# Nanobody design review: Protein FAM136A

The target was Protein FAM136A from Nannochloropsis gaditana: MTDPQARLQAAVTTCMDKLDRAYIRKLSKNAYSCMAACHDHSSYTSQDVQQCVGACSTGLQEINALISNELQYFQNRLQRCQQSCEDEVRDTQAKAGGGKPDPSQQAKLQGIYDKCVGKCVDTHLPLVNAMEAKLAGECKKRL

The starting nanobody, numbered sequentially along its chain, was: QVQLQESGGGLVQAGGSLRLSCAASGNPLLLLIMGWYRQAPGKEREFVAAISINGITNYADSVKGRFTISRDNAKNTVYLQMNSLKPEDTAVYYCASGKGDYWGQGTQVTVSS

The two are predicted to dock like this:
Amino acid sequence: MTDPQARLQAAVTTCMDKLDRAYIRKLSKNAYSCMAACHDHSSYTSQDVQQCVGACSTGLQEINALISNELQYFQNRLQRCQQSCEDEVRDTQAKAGGGKPDPSQQAKLQGIYDKCVGKCVDTHLPLVNAMEAKLAGECKKRL
Amino acid sequence: QVQLQESGGGLVQAGGSLRLSCAASGNPLLLLIMGWYRQAPGKEREFVAAISINGITNYADSVKGRFTISRDNAKNTVYLQMNSLKPEDTAVYYCASGKGDYWGQGTQVTVSS
Repeated sequence: MTDPQARLQAAVTTCMDKLDRAYIRKLSKNAYSCMAACHDHSSYTSQDVQQCVGACSTGLQEINALISNELQYFQNRLQRCQQSCEDEVRDTQAKAGGGKPDPSQQAKLQGIYDKCVGKCVDTHLPLVNAMEAKLAGECKKRL
Repeated sequence: QVQLQESGGGLVQAGGSLRLSCAASGNPLLLLIMGWYRQAPGKEREFVAAISINGITNYADSVKGRFTISRDNAKNTVYLQMNSLKPEDTAVYYCASGKGDYWGQGTQVTVSS
């Protein structure tokens, strides 16, 4: 099977591209059109134009914040799983006597760690679908 | 297991530019969000910039328009382009994963008047 990092990155990147194509490009286009219209008012001061422009991007800013929060939440979950993998390696080393491992033992410990990390990715990949659905709903509210 | 190595710091005159790099190695699972923090002497560490795996960026107000964060996912490397540097930007700059779950050792940036 492919590298766990590559599988995780591909899944998250695919999710973000789907959201971009279905929703975020439309939100962005609407925001830029709104900002352009702010510049058509001959009676606006420079400060009025800036305030108008700022109001146009609120929905897009909220979506970007939600995406960042979901990614951080997902990364926190993976970190907890990774820490369990580190504990497994530590426990295995302790059962073998607890000294510094030679090259053969270090290779075995790395194998245990890599397998555990692969399971962390496999367990958490389905949550990308839930994240996509949640973010899609938030995007739709703002269209 | 994640190791973060900063480089590119140094001494620069006010108005100058520097580009910091941060190479990540070890466990790759914690690379969905990467960022930069800084700490001036006698002050608390403060947020500078962050970038998500899909390129969403966030900046502290004090650096907006002057600093640009970017990343190269193939190299697991994050960059901070710092332009129009001010003496107030003098600090040790730390690369971080997530909200500071893992930190590098830092690189010194000194901006002279």

Every structure and outcome here reflects how a prediction model saw the interface, and none was measured in a laboratory.

## The CDR loops along target Ser68 to Gln82

The first mutant combined N27T in CDR1 with S97Y and K99Q in CDR3, and was a poorer predicted binder than the starting baseline. Tyr97 gained a hydrogen bond to target Gln79, but Thr27 lost the one Asn27 had made to target Gln82. Gln99 lay against target Gln72 as lysine had. Binder Leu30 and Asp101 both left target Gln79, so the tyrosine may have displaced existing contacts.

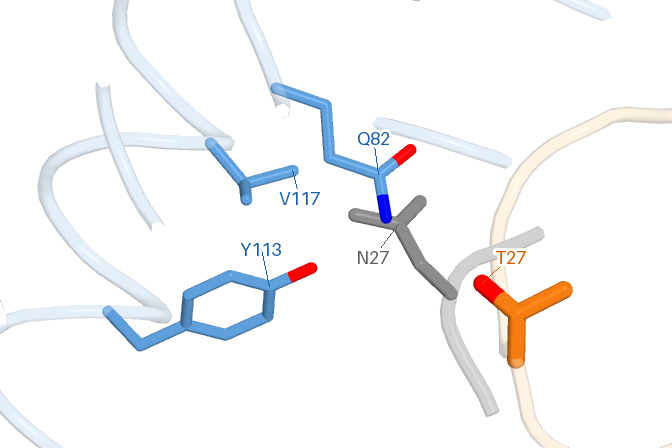
N27T near target Gln82, Tyr113 and Val117, with the old side chain gray, the new one orange and target residues blue. Throughout, dashed lines are the polar contacts of just the one model drawn; the text follows the consensus of the predictions, so the two can differ.

S52T, alone in CDR2, was expected to help and entered the baseline. Serine had only grazed target Leu71, whereas threonine rested against both that residue and target Ser68. Its extra methyl group probably filled a small gap beside the helix, outweighing the loss of a hydrogen bond from the binder's Leu30 backbone to target Gln75.

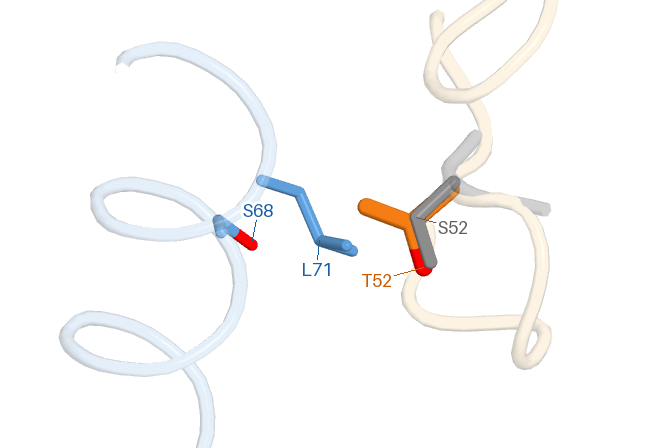
S52T beside target Ser68 and Leu71.

L30I, N54D and G98N, one replacement in each CDR, were together predicted to be harmful. Leu30 had lain across target Gln75, Leu78 and Gln79; isoleucine, which branches closer to the backbone, met target Leu8 instead and made a backbone hydrogen bond to Gln75. Asp54 stayed against target Met16, putting a charge beside a nonpolar side chain. Either change could have offset Asn98's new hydrogen bonds to target Gln72 and Asn76.

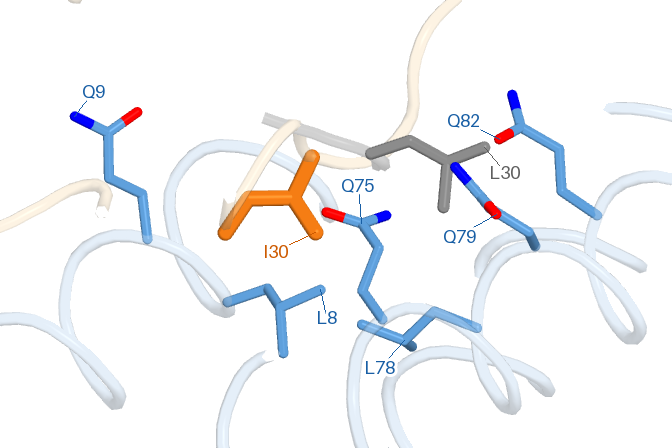
L30I among target Leu8, Gln75, Leu78 and Gln79.

Pairing L29F in CDR1 with K99G in CDR3 was expected to give a weaker binder. Phe29 reached target Leu8, Leu78 and Val121 but left Val117, while Gly99 lacked the side chain that had leaned on target Gln72. The pose shifted, and binder Leu30 and Leu32 lost their packing against target Gln75. The ring may have gained its contacts at its neighbours' expense.

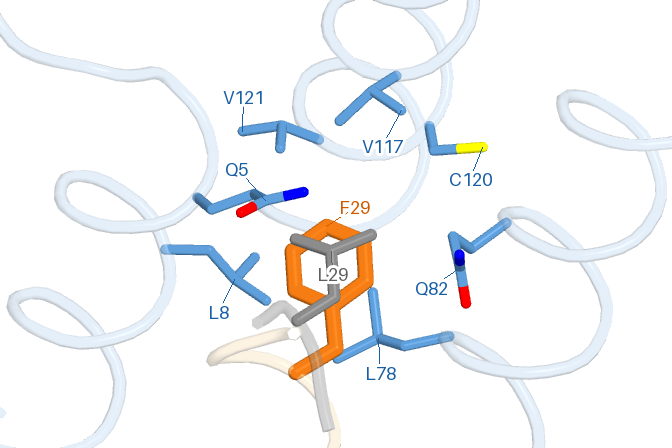
L29F with target Leu8, Leu78, Val117 and Val121.

The mutant carrying N27M and I33R in CDR1 and Y102K in CDR3 was a much poorer predicted binder. Ile33 had covered target Leu71 and Gln72 and bonded through its backbone to Gln75; arginine offered just a hydrogen bond to Gln72. Lys102 lost tyrosine's hydrogen bond to target Gln82. Met27 gained a backbone bond there but gave up the baseline's contacts with target Tyr113 and Val117. Lost packing was a plausible cause, though no replacement was isolated.

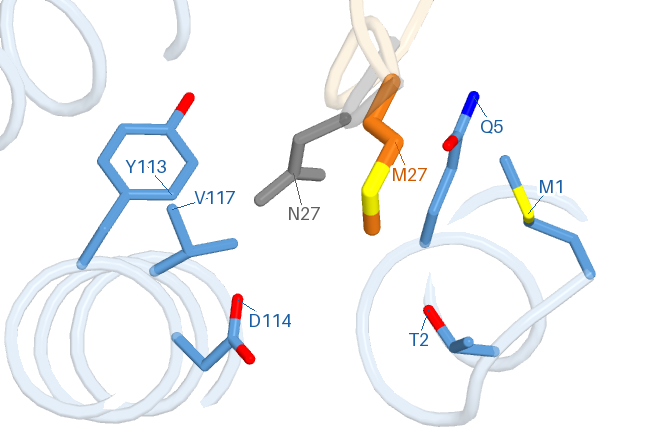
N27M near target Gln5, Tyr113, Asp114 and Val117.

## CDR1 and CDR2 around target Val12, Leu71 and Phe74

L32H in CDR1 and I56H in CDR2 were expected to hurt badly. His32 kept target Val12 and the backbone bond to target Gln75, but lost leucine's contact with target Phe74. His56 met target Asp20 in place of Asn64 and Ile67, and the pose moved. Polar rings seemed poor substitutes for aliphatic side chains on these partly hydrophobic surfaces.

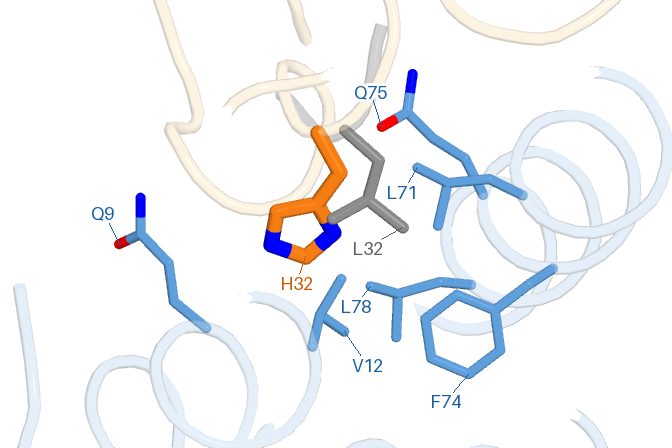
L32H with target Gln9, Val12, Phe74 and Gln75.

Next came L31E in CDR1 with the CDR2 reversion T52S, a pair predicted to be very harmful. Ser52 surrendered threonine's fit against target Ser68 and Leu71. Neither leucine nor glutamate at binder position 31 made much contact, but neighbouring Leu30 came away from target Gln75 and Leu78. The reversion probably explained part of the loss, and a charge in this hydrophobic loop may have added to it.

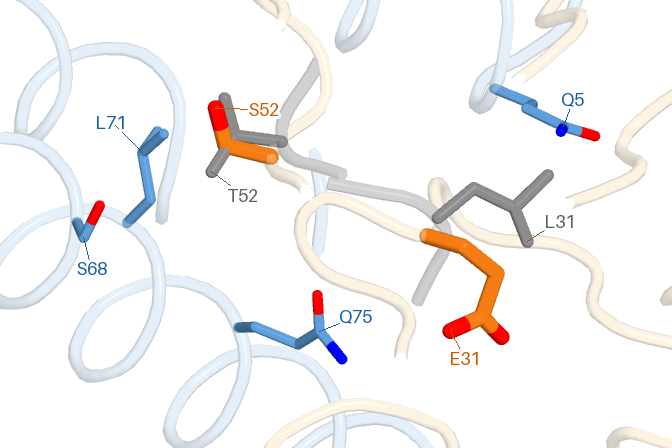
T52S and L31E with target Gln5, Ser68, Leu71 and Gln75.

With L29Y in CDR1 and T52I in CDR2, the nanobody was expected to be a far weaker binder. Tyr29 lay along target Leu78, Gln79 and Gln82, abandoning Gln5 and Val117. Ile52 kept target Leu71 but lost Ser68, suggesting that threonine's smaller size or its hydroxyl suited that spot. Binder Leu32 also lost target Val12.

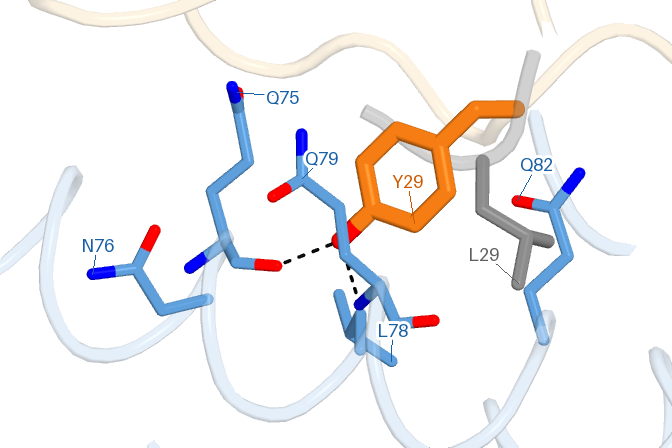
L29Y near target Leu78, Gln79 and Gln82, with the old binder laid onto the new pose.

P28V and L29G in CDR1, joined by I53Y in CDR2, made a much poorer predicted binder. Tyr53 exchanged contacts with target Gln9 and Leu71 for Val12, Thr13 and Met16, adding hydrogen bonds to that helix. However, Val28 had no stable contact, and Gly29 lost leucine's hold on target Gln82 and Val117. Removing a proline and adding a glycine probably loosened CDR1 more than the tyrosine could make up for.

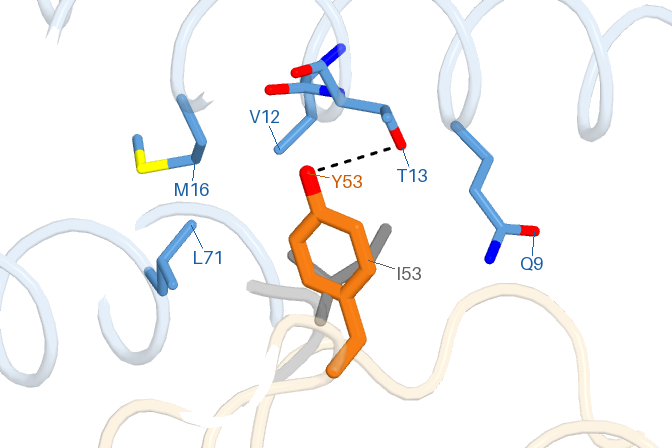
I53Y beside target Val12, Thr13 and Met16.

## The loops facing target Gln5, Gln75 and Glu86

N27S and P28H in CDR1, with Y102L in CDR3, were predicted to be helpful, and all were carried into the baseline. The contacts did not readily explain this. Ser27 lost target Tyr113 and Val117, His28 only brushed target Gln5 where proline had rested on it, and Leu102 lost the hydrogen bond to target Gln82. Elsewhere, binder Ser97 gained a hydrogen bond to target Gln75.

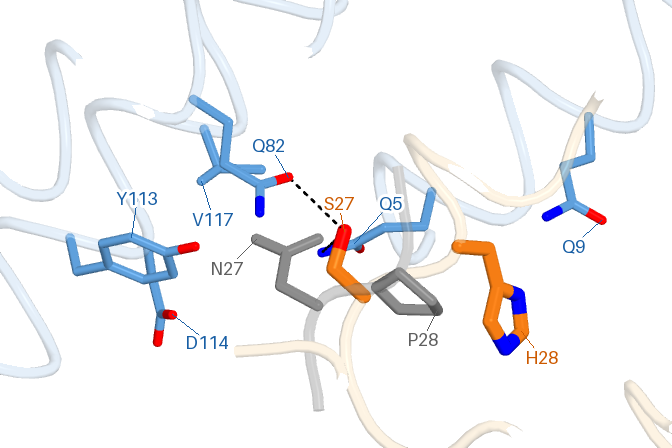
N27S and P28H near target Gln5, Gln82, Tyr113 and Val117.

The combination of I56N in CDR2 and D101A in CDR3 was expected to hurt greatly. The nanobody adopted a different pose: residue 56 moved from target Asn64 and Ile67 to a hydrogen bond with Glu86, and residue 101 from target Gln79 to Asp3. One or both original side chains probably helped hold the earlier orientation.

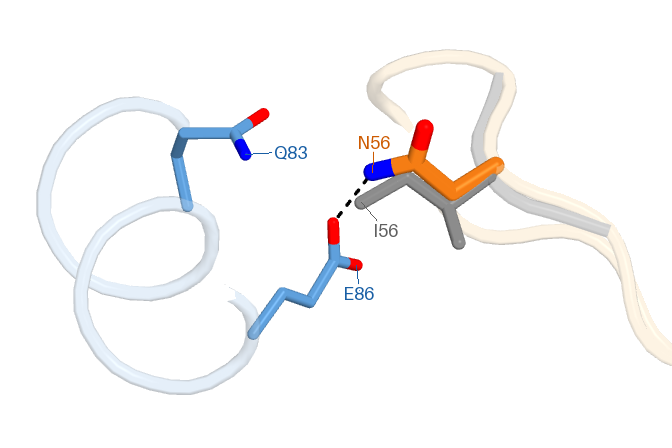
I56N with target Gln83 and Glu86, the old binder superimposed on the new pose.

The single CDR1 replacement L32S was predicted to be very harmful. Serine kept the backbone bond to target Gln75 and added hydrogen bonds to that residue and to the backbone of target Leu71. It no longer covered target Val12 and Phe74, however. As with histidine earlier, the likely lesson was that a polar side chain could not replace leucine's hydrophobic fit here.

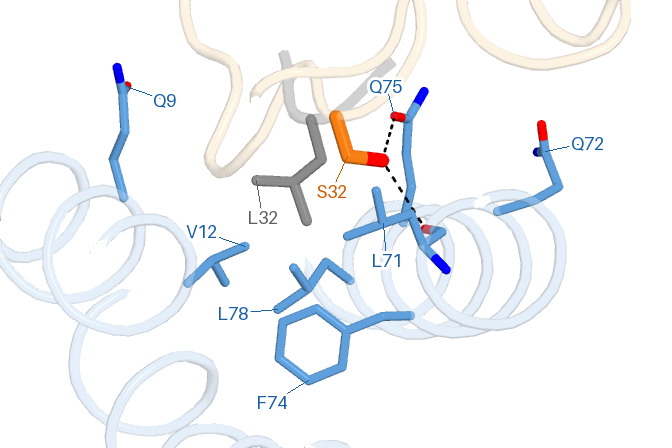
L32S among target Val12, Leu71, Phe74 and Gln75.

The mutant with L31F in CDR1 and the CDR3 reversion L102Y was expected to be a stronger binder and became the baseline. Where Leu31 had hardly reached the target, phenylalanine lay against target Gln5, Leu8 and Gln9 and bonded through its backbone to Gln75. Tyr102, unlike leucine, engaged target Gln79 and hydrogen-bonded to Glu86. Binder Gln1 also gained target Gln110, and binder Ser27 gained target Tyr113 and Asp114. Either ring, or both, could have supplied the benefit.

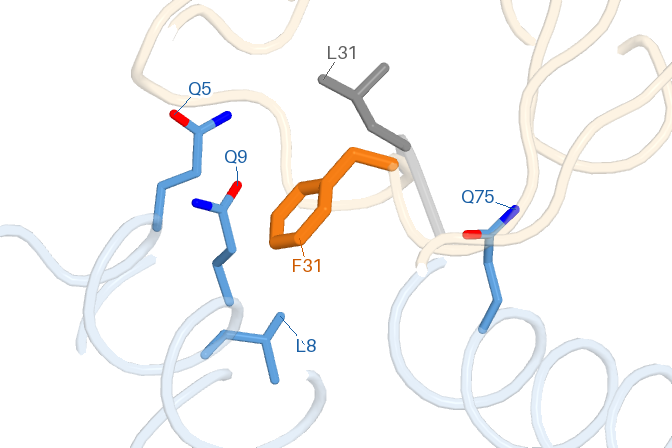
L31F with target Gln5, Leu8, Gln9 and Gln75.

## CDR1 between target Leu8 and Val117

L29M and F31R together gave a far poorer predicted binder. In this baseline, Leu29 sat among target Leu8, Val117 and Val121, with a backbone hydrogen bond to Gln82; methionine kept none of that. Arg31 held only target Gln9, and binder Ser27 lost target Tyr113 and Asp114. These flexible side chains, one of them charged, apparently failed to seat the loop on the hydrophobic patch.

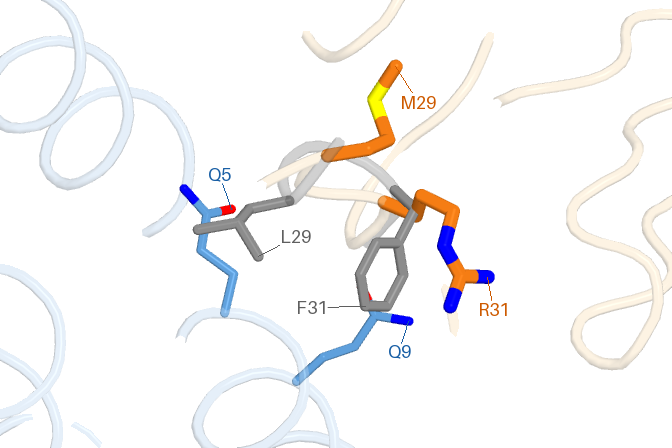
L29M and F31R near target Gln5 and Gln9, with the old binder overlaid on the new pose.

The adjacent replacements S27N, H28I and L29V were expected to hurt. Asn27 preserved the hydrogen bond to target Asp114, but Ile28 lost histidine's bonds to target Gln5 and Gln82. Val29 touched target Leu78, Gln82 and Val121 while losing Leu8 and Val117. Binder Phe31 also left target Leu8 and Gln9, suggesting that the disturbance spread along the loop.

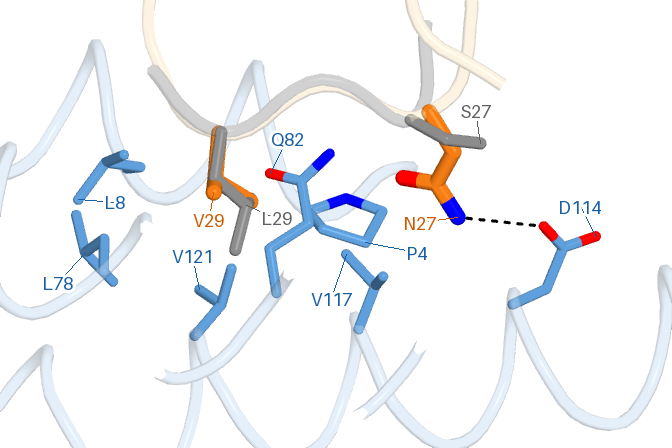
L29V and S27N with target Leu8, Leu78, Asp114, Val117 and Val121.

L29V on its own was predicted to be harmful. Valine merely skimmed target Gln5, losing leucine's contacts with target Leu8, Val117 and Val121. Binder His28 lost its bond to target Gln82, and binder Phe31 came off target Leu8. Hydrophobic character alone seemed insufficient without leucine's length and shape.

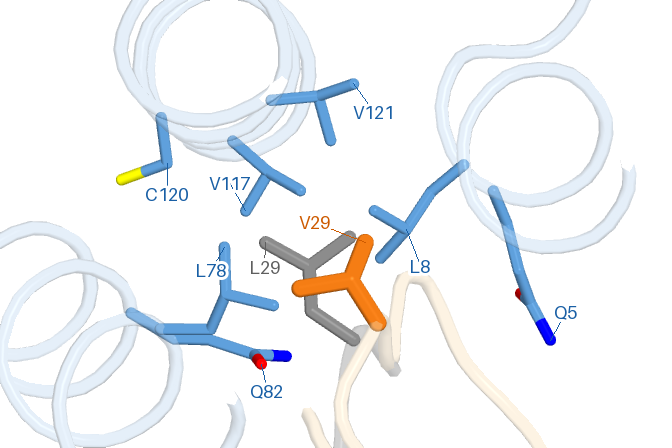
L29V with target Gln5, Leu8, Val117 and Val121.

## The whole interface

The best design was the baseline reached with L31F and L102Y, which differed from the start by N27S, P28H, L31F and S52T. It was a far better predicted binder than the starting nanobody, with a confidently modelled interface.

Its sequence was: QVQLQESGGGLVQAGGSLRLSCAASGSHLLFLIMGWYRQAPGKEREFVAAITINGITNYADSVKGRFTISRDNAKNTVYLQMNSLKPEDTAVYYCASGKGDYWGQGTQVTVSS

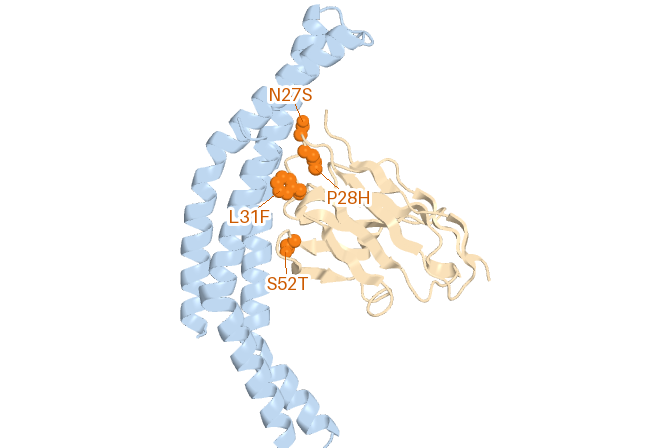
The final complex, with the target pale blue, the binder pale orange and side chains that differ from the start as orange spheres.

The predictions favored a hydrophobic CDR1 spread across the target's helices. The clearest evidence supported leucine at binder position 29, against target Leu8, Val117 and Val121, and leucine at binder position 32, against target Val12 and Phe74. Binder Leu30, Phe31 and Ile33 completed this surface, and the backbone of residues 31 to 33 hydrogen-bonded to target Gln75.

In CDR2, the predictions favored a small, branched threonine at position 52 against target Ser68 and Leu71. Support for an aliphatic Ile56 by target Ile67, and for hydrogen bonding from binder Ser27, His28, Asp101 and Tyr102, came only from combined replacements, as did that for Leu30, Phe31 and Ile33.

The predictions argued against shortening Leu29 or making Leu32 polar and, less directly, against rings at binder position 29 or charges at 31 and 33. New hydrogen bonds generally did not compensate when CDR1 lost its hydrophobic fit.